Variants of an antibody Fv against a DUF4404 domain-containing protein

The target is a DUF4404 domain-containing protein from Gammaproteobacteria.

Target sequence, whose residues carry no prefix: MNTQILKNSREVLELILREKHDDIDSNTKLKVENLLNQINAELEGKTSSETTKRDILETFGVLLGVLNKGAKFVETILSILNP

Starting Fv, with heavy (H:) and light (L:) chains each numbered sequentially: VH: QVQLVQSGAEVKKPGSSVKVSCKASGGTFSIGAPHWVRQAPGQGLEWMGGIYDLFDMEDYNQRFKGRVTITADESTSTAYMELSSLRSEDTAVYYCARPSEETPYQFVMYYWGQGTLVTVSS VL: DIVMTQTPLSLSVTPGQPASISCRSSQSFKRERFYDPLHWYLQKPGQSPQLLIYFVSNRASGVPDRFSGSGSGTDFTLKISRVEAEDVGVYYCMQDMQVPNTFGQGTKLEIK

Computed backbone of the complex, before any changes:
Amino acid sequence: MNTQILKNSREVLELILREKHDDIDSNTKLKVENLLNQINAELEGKTSSETTKRDILETFGVLLGVLNKGAKFVETILSILNP
Amino acid sequence: QVQLVQSGAEVKKPGSSVKVSCKASGGTFSIGAPHWVRQAPGQGLEWMGGIYDLFDMEDYNQRFKGRVTITADESTSTAYMELSSLRSEDTAVYYCARPSEETPYQFVMYYWGQGTLVTVSS
Amino acid sequence: DIVMTQTPLSLSVTPGQPASISCRSSQSFKRERFYDPLHWYLQKPGQSPQLLIYFVSNRASGVPDRFSGSGSGTDFTLKISRVEAEDVGVYYCMQDMQVPNTFGQGTKLEIK
Repeated sequence: MNTQILKNSREVLELILREKHDDIDSNTKLKVENLLNQINAELEGKTSSETTKRDILETFGVLLGVLNKGAKFVETILSILNP
Repeated sequence: QVQLVQSGAEVKKPGSSVKVSCKASGGTFSIGAPHWVRQAPGQGLEWMGGIYDLFDMEDYNQRFKGRVTITADESTSTAYMELSSLRSEDTAVYYCARPSEETPYQFVMYYWGQGTLVTVSS
Repeated sequence: DIVMTQTPLSLSVTPGQPASISCRSSQSFKRERFYDPLHWYLQKPGQSPQLLIYFVSNRASGVPDRFSGSGSGTDFTLKISRVEAEDVGVYYCMQDMQVPNTFGQGTKLEIK
């Protein structure tokens, strides 16, 4: 996995937890936190997971669905993911 | 309403290449990933690959062993699939598919093109 | 590759009667996912596939409520409570748990 893609994904997930925690339920929040732990472990070289790419893609699909497509916040997320 | 319009049918010789286009009608290019799926005559569906431009990522079915290349041109709202080193077994209808813009789950193929028949024969 | 096995491969149903299609995966989907990545598509005669159900049980827009999906782990089911003539076609389950995405073999539904 490209380390820059992991770092960008981490930045967006942290932004969501900071700015939109009231818009996601506790189960979704826990899953985002678990994905952050998975990303951090891979960035530190402690793990190599072939499923991390799919987990990132699936998680963002769910979050974009919950956070309402077309919102100004979604545009910010997209700019971080693909500068 | 989003529609995916694919290029027309093609007849190819073994060993050649084919490039199929898929244009989003109405000029709208979603953040969703284009996927390509093929169906040989009388057979089931076979996923070929997808690209996820949002993340600069891509997946290919290794069954095709690097013969497939998927690209997209955001300026024209068009995705492409190129299959090289064609064999008679590659005779199939090739479909493009994309997620919904409203709930962009990257692997949920909500919109489908009409299909493009590629016939490979000598 | 995750193998998706559908049963039956062919169904002949009297209009108004229920139908049930099974899909079994070679691997469990229980690990660390929001939703089981199992979807159902319908291909009507002469048409492109269309999304029917996503994430096991969510109906796509415009899909009648006589269609329902259920299951977990390795075993998933699509049910049609009352089959209508417009339901004829081939039904495919598909997984996206890991590369490559794979479809089941398909189940052909016919009217008796």

Every structure and binding outcome here is a computed prediction, and none comes from measurement.

The first mutant carries H:D53->L in CDR-H2. Put simply, the edit is predicted to make the Fv hold the target more tightly. The aspartate has no steady partner, and the leucine only grazes target N82, while H:Q106 gains a contact with L57. Removing a charge beside the hydrophobic H:L54 and H:F55 may suit the nonpolar surface they cover, though the leucine's own contact explains little. This mutant becomes the template, the best design so far, on which further edits are made and judged.

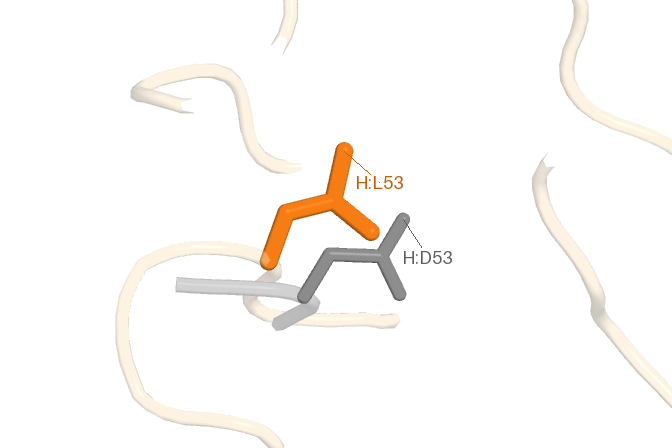
H:D53->L is shown with the old side chain gray and the new one orange; target residues, blue in the close-ups, are too distant to appear here. The close-ups each come from a single predicted structure, whose polar contacts are dashed; a bond that most other predictions lack is treated as absent in the text.

With H:F55->N, in the same loop, predicted binding to the target is greatly reduced. The phenylalanine lies against target I56, L57, F60 and L81, whereas the asparagine merely brushes I5. H:L54 also loses L78, and L:Y35 loses E58 and V62. A small polar amide is probably a poor substitute for a ring covering four hydrophobic side chains.

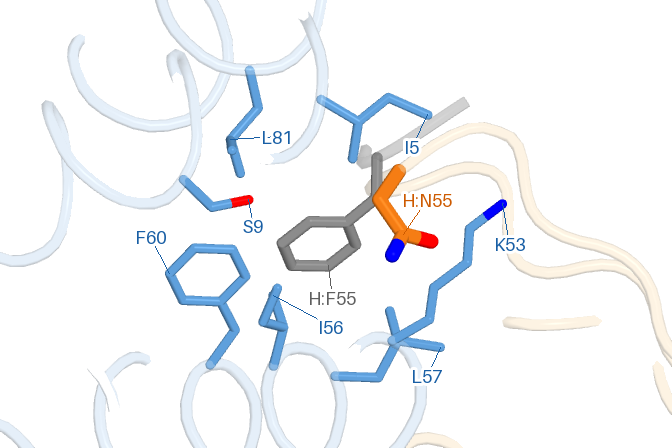
H:F55->N is shown among target I5, S9, K53, I56, L57, F60 and L81.

Taken alone, the CDR-L3 mutant L:N101->Y is expected to bind about as tightly as the template. A hydrogen bond to target R54 gives way to a glancing contact. R54 exchanges its salt bridge with H:D59 for one with L:D96 and comes near the positive L:R33. H:P104 gains G65, while L:Y35 loses its backbone hydrogen bond to E58. Gains and losses may cancel, and the edit is not kept.

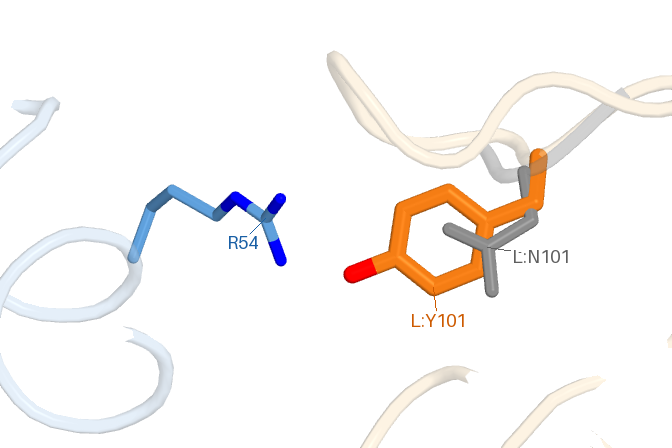
L:N101->Y is shown beside target R54.

L:R33->S, in CDR-L1, likely leaves modelled complex formation unaffected. The arginine rests against target E58 and forms a salt bridge with it. The serine instead hydrogen-bonds to E58 and makes a backbone hydrogen bond with K31. These neutral bonds appear to compensate for the ion pair, and the template keeps its arginine.

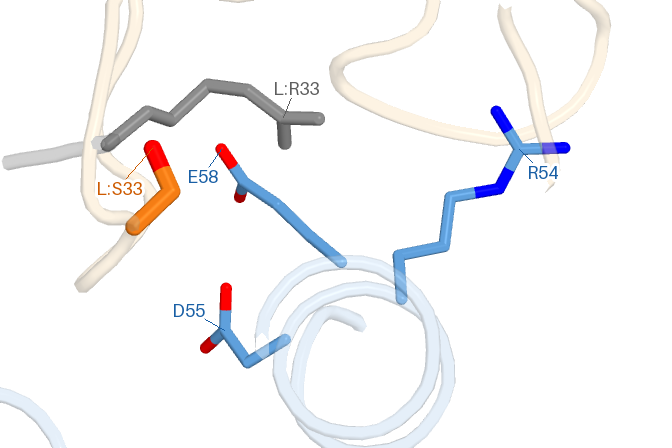
L:R33->S is shown with target R54, D55 and E58.

For L:N101->R, predicted binding goes down sharply. The asparagine hydrogen-bonds to target R54, but the mutant cannot be placed reliably on the target, so its contacts are unknown. Since the bulky tyrosine is tolerated here without that bond, repulsion between the new arginine and R54 is a more plausible cause than size or the lost bond.

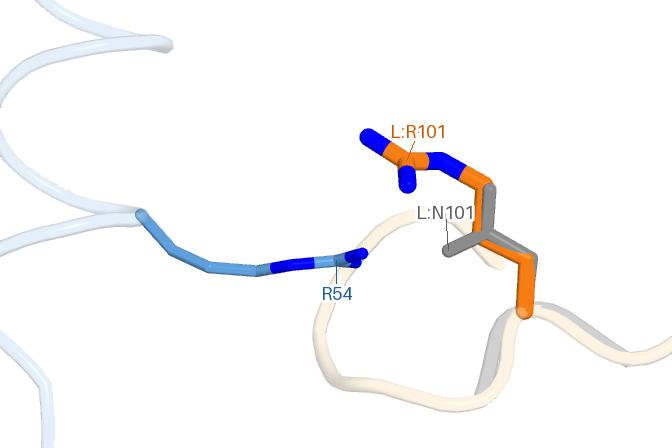
L:N101->R is shown near target R54, with the mutant laid onto the template's pose.

The next mutant combines H:L53->H and H:D59->P in CDR-H2. Set against the template, it is predicted to bind far more weakly. The leucine only skims target N82, but the aspartate forms salt bridges with K53 and R54. No dependable arrangement emerges for the mutant. Proline removes the charge and restricts the backbone, which could be costly, although its effect cannot be separated from that of the histidine.

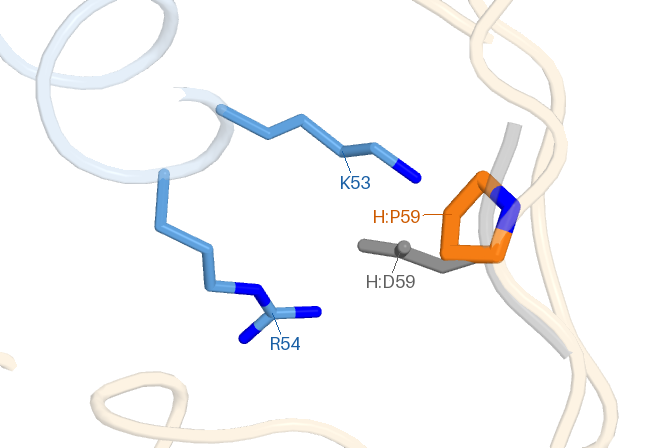
H:D59->P is shown with target K53 and R54, the mutant superimposed on the template's pose.

L:E32->G, in CDR-L1, leaves the Fv sticking to the target much as before in the prediction. Glutamate and glycine both make only marginal contact with target K31. The acidic side chain seems to contribute little in this template, despite the opposite charge nearby. The edit is not carried forward.

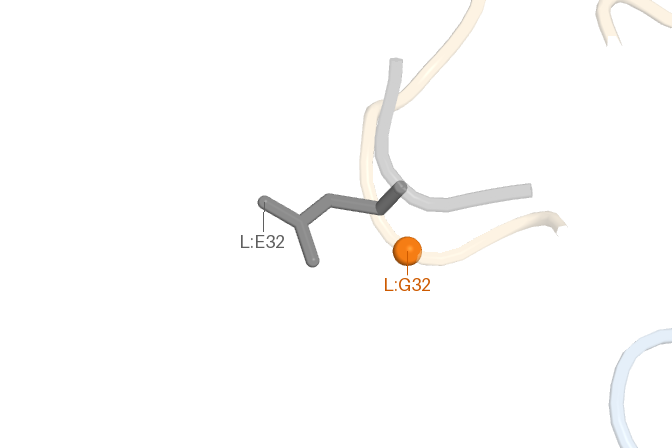
L:E32->G is shown with no target residue near enough to draw.

After L:D96->T in CDR-L3, computed binding appears unchanged. Both residues make a backbone hydrogen bond with target R54, a kind of contact that can survive a change of side chain. L:F34 and L:Y35 lose contacts with E58 at no evident cost. The template retains the aspartate.

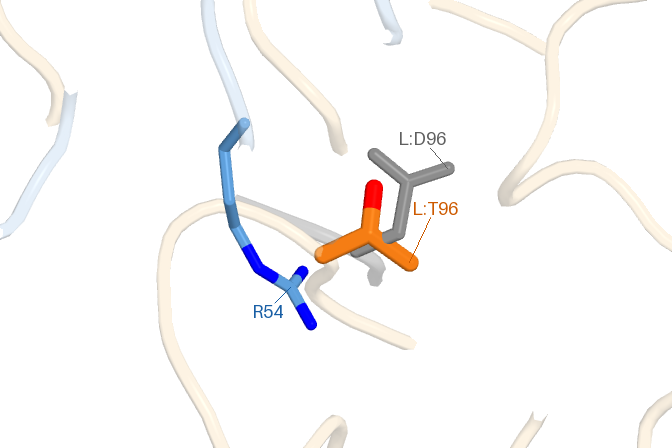
L:D96->T is shown next to target R54.

Taken together, H:D59->Y and L:D96->W give a mutant expected to bind far less tightly than the template. Originally H:D59 pairs with target K53 and R54, and L:D96 has its backbone bond to R54. The mutant has no trustworthy bound model. Two large aromatics in place of two acids may crowd this basic patch and remove its countercharge, but neither edit can be blamed individually.

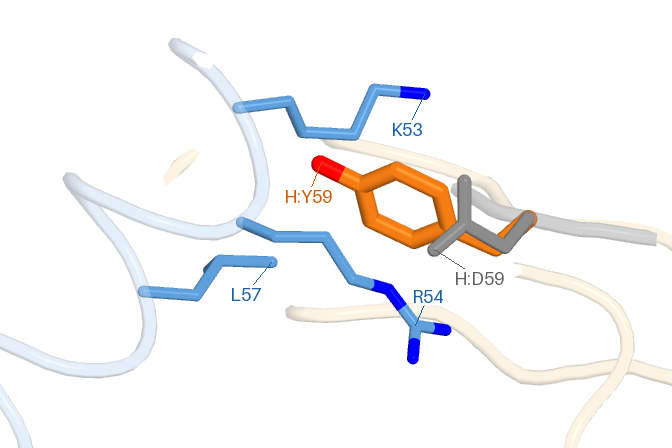
H:D59->Y is shown with target K53, R54 and L57, the mutant laid onto the template's pose.

H:F107->D, in CDR-H3, is predicted to strongly disfavor complex formation. The phenylalanine presses against target R54 and L57. The aspartate gains a salt bridge with R54, but the Fv shifts on the target and L:Y35 loses V62. An ion pair apparently cannot repay the lost packing: an arginine offers a flat face and a hydrocarbon stem as well as a charge, and a ring can make use of both.

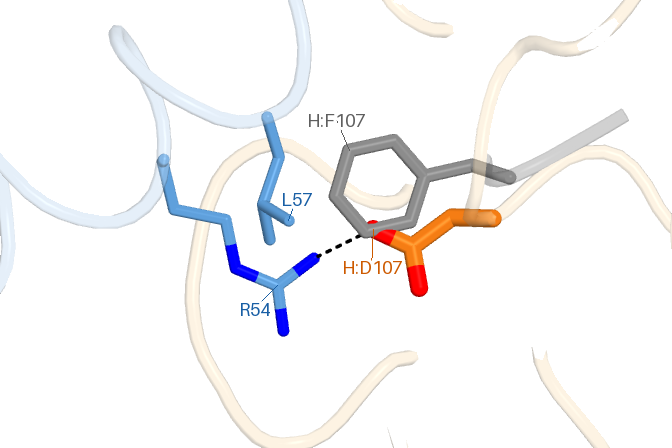
H:F107->D is shown with target R54 and L57.

When H:Y52->W in CDR-H2 is paired with L:V99->Y in CDR-L3, predicted binding goes down steeply. In the template, H:Y52 sits against target L57 and L:V99 against R54, while the mutant's placement is too uncertain to read. Both edits enlarge side chains already touching the same helix, so crowding at either or both is a reasonable inference.

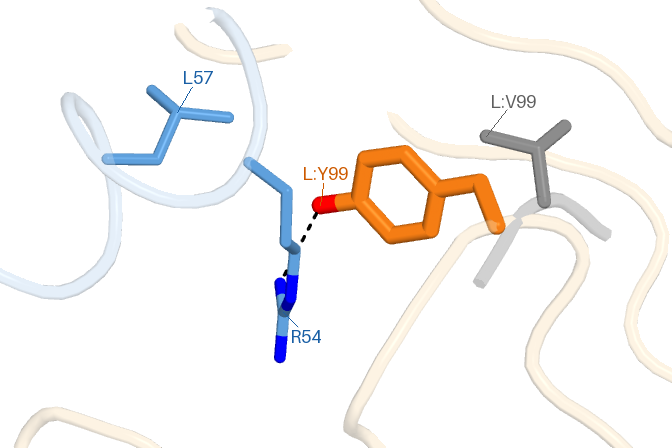
L:V99->Y is shown with target R54 and L57.

Compared with the template, the CDR-L1 mutant L:F34->E binds more weakly in the prediction. The ring spans target T28, K31, E58, T59 and V62, whereas the glutamate finds no lasting partner, not even K31. H:P104 gains G65, but H:L54 loses L81 and L:Y35 loses its bond to E58. This site seems to reward broad packing more than a potential charge pair.

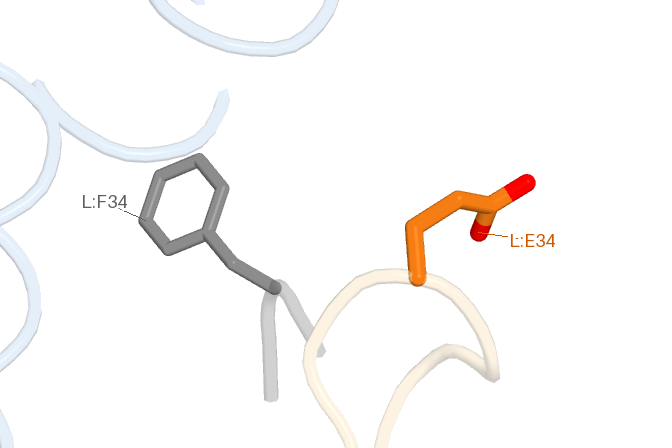
L:F34->E is shown with the template laid onto the mutant's pose and no target residue close enough to draw.

Put simply, the neighboring edit L:Y35->R is expected to make the Fv hold far less tightly. The tyrosine contacts target V62 and has a backbone hydrogen bond with E58. The arginine keeps neither and lies close to the positive K31. L:F34 loses T28 and T59, and H:L54 loses L81, while new light-chain contacts form with N34, D55 and E58. Charge repulsion may be unsettling the loop.

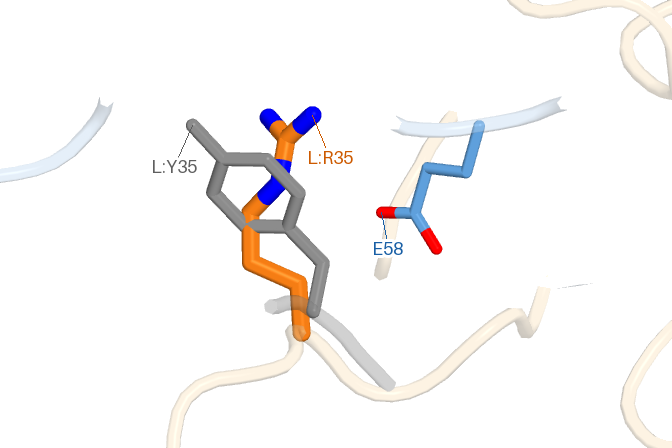
L:Y35->R is shown with target E58, the template laid onto the mutant's pose.

After H:D56->N in CDR-H2 and H:Q106->F in CDR-H3, predicted binding to the target is improved. H:56 stays peripheral, trading a faint contact with target I5 for one with N82. At H:106 the glutamine reaches only L57, but the phenylalanine covers L57, F60, G61 and L64, and H:L54 also gains I77. Glycine leaves room on a helix surface for a ring to settle among hydrophobic neighbors. That is a plausible source of the gain, though neither edit is tested alone. Both enter the template.

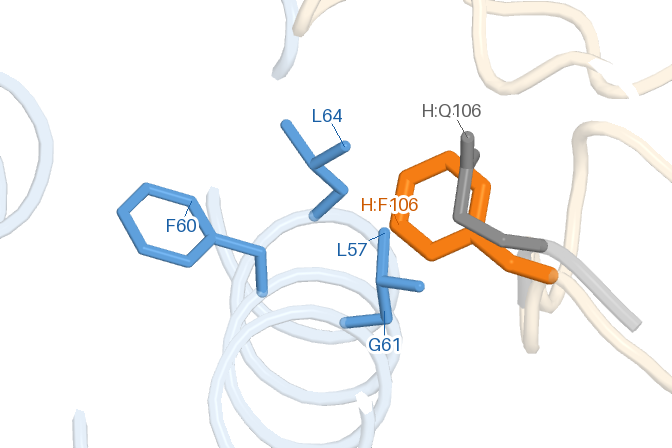
H:Q106->F is shown with target L57, F60, G61 and L64.

A mutant with H:I31->R in CDR-H1 and L:V99->T in CDR-L3 may well bind as tightly as this template, according to the prediction. Slight contacts with target V74 and R54 give way to hydrogen bonds with N68 and R54, respectively. H:D59 gains packing against K53, while H:L54 loses I77. New hydrogen bonds often yield little because they replace bonds to water, which may be the case here. Neither edit is kept.

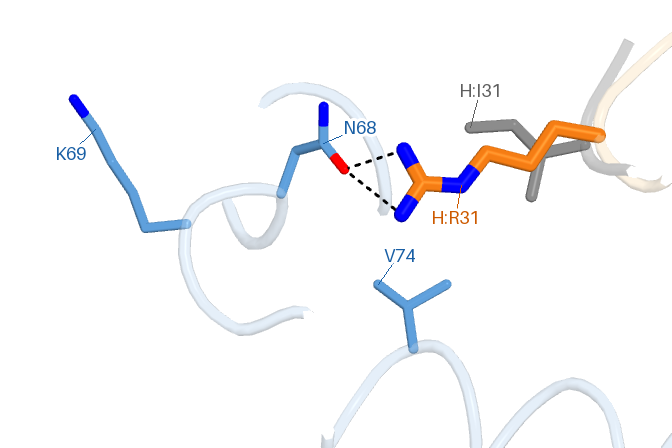
H:I31->R is shown with target N68, K69 and V74.

L:Y35->D likely has little effect on modelled complex formation. The backbone hydrogen bond to target E58 fades to a light touch, L:R33 loses its salt bridge to E58, and H:Y105 loses V62, while H:P104 gains G61. The contacts do not explain why these losses cost so little. Tyrosine stays, but seems dispensable in this template, so the arginine's earlier penalty may reflect its charge or length.

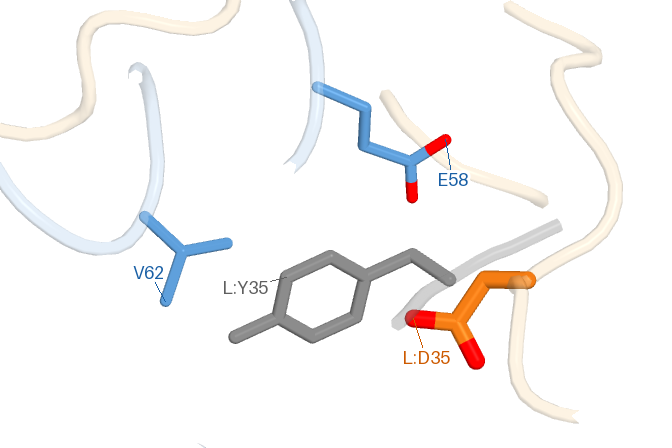
L:Y35->D is shown with target E58 and V62.

L:N101->Y is tried again, now alongside H:N56 and H:F106, and predicted binding goes up. As before, the hydrogen bond to target R54 becomes a glancing contact, and R54 switches its salt bridge from H:D59 to L:D96. This time H:F107 gains packing against E58, while L:F34 loses its contacts with that residue. The contacts do not settle the cause, but the differing outcomes suggest that the tyrosine's value depends on the heavy-chain edits. It is kept.

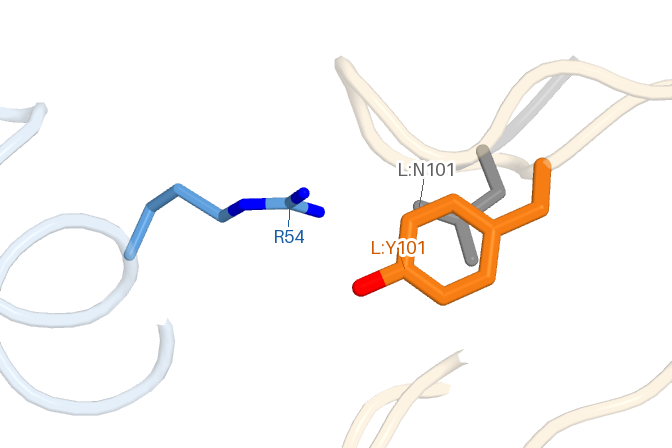
L:N101->Y is shown with target R54.

The best design overall carries H:D53->L, H:D56->N, H:Q106->F and L:N101->Y. It is predicted to bind far better than the starting Fv, and its interface is modelled with confidence.

Final sequence: VH: QVQLVQSGAEVKKPGSSVKVSCKASGGTFSIGAPHWVRQAPGQGLEWMGGIYLLFNMEDYNQRFKGRVTITADESTSTAYMELSSLRSEDTAVYYCARPSEETPYFFVMYYWGQGTLVTVSS VL: DIVMTQTPLSLSVTPGQPASISCRSSQSFKRERFYDPLHWYLQKPGQSPQLLIYFVSNRASGVPDRFSGSGSGTDFTLKISRVEAEDVGVYYCMQDMQVPYTFGQGTKLEIK

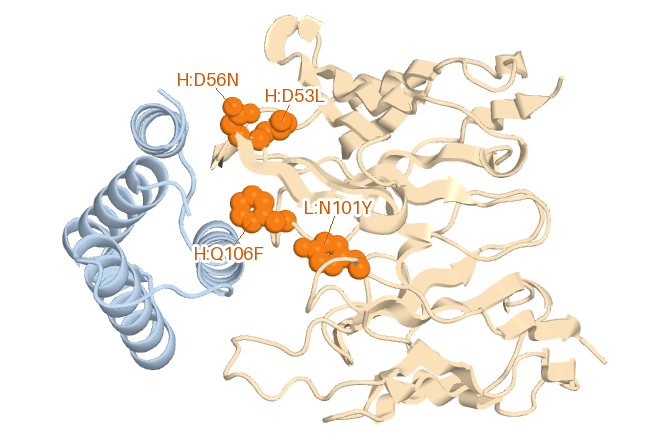
The whole final complex is shown with the target pale blue, the Fv pale orange and the side chains that differ from the start as orange spheres.

The predictions favor a binder that covers the target's helical surface around L57 with aromatic and other hydrophobic side chains. H:Y52, H:F55, H:M57, H:F106 and H:F107 converge on that residue, H:L54 covers I77, L78 and L81, and L:F34 spans T28, K31, T59 and V62. Single edits support phenylalanine at H:55, H:107 and L:34 over the polar or acidic replacements tried, and leucine over aspartate at H:53. Tyrosine at L:101 is favored once H:N56 and H:F106 are present.

Around this core, the predictions favor complementary charges: H:D59 for target K53, L:D96 for R54, and L:R31 for D55 and E58. Parts of this rim are forgiving, since L:32, L:33 and L:96 each accept a small neutral residue in an earlier template, and an added hydrogen bond or salt bridge is no guarantee of a gain. The changes to avoid are loss of the core rings and arginine at L:101 or L:35, near the target's own positive charges. On the less direct evidence of paired edits, replacing H:D59 or adding bulk at H:52, L:96 or L:99 also calls for caution.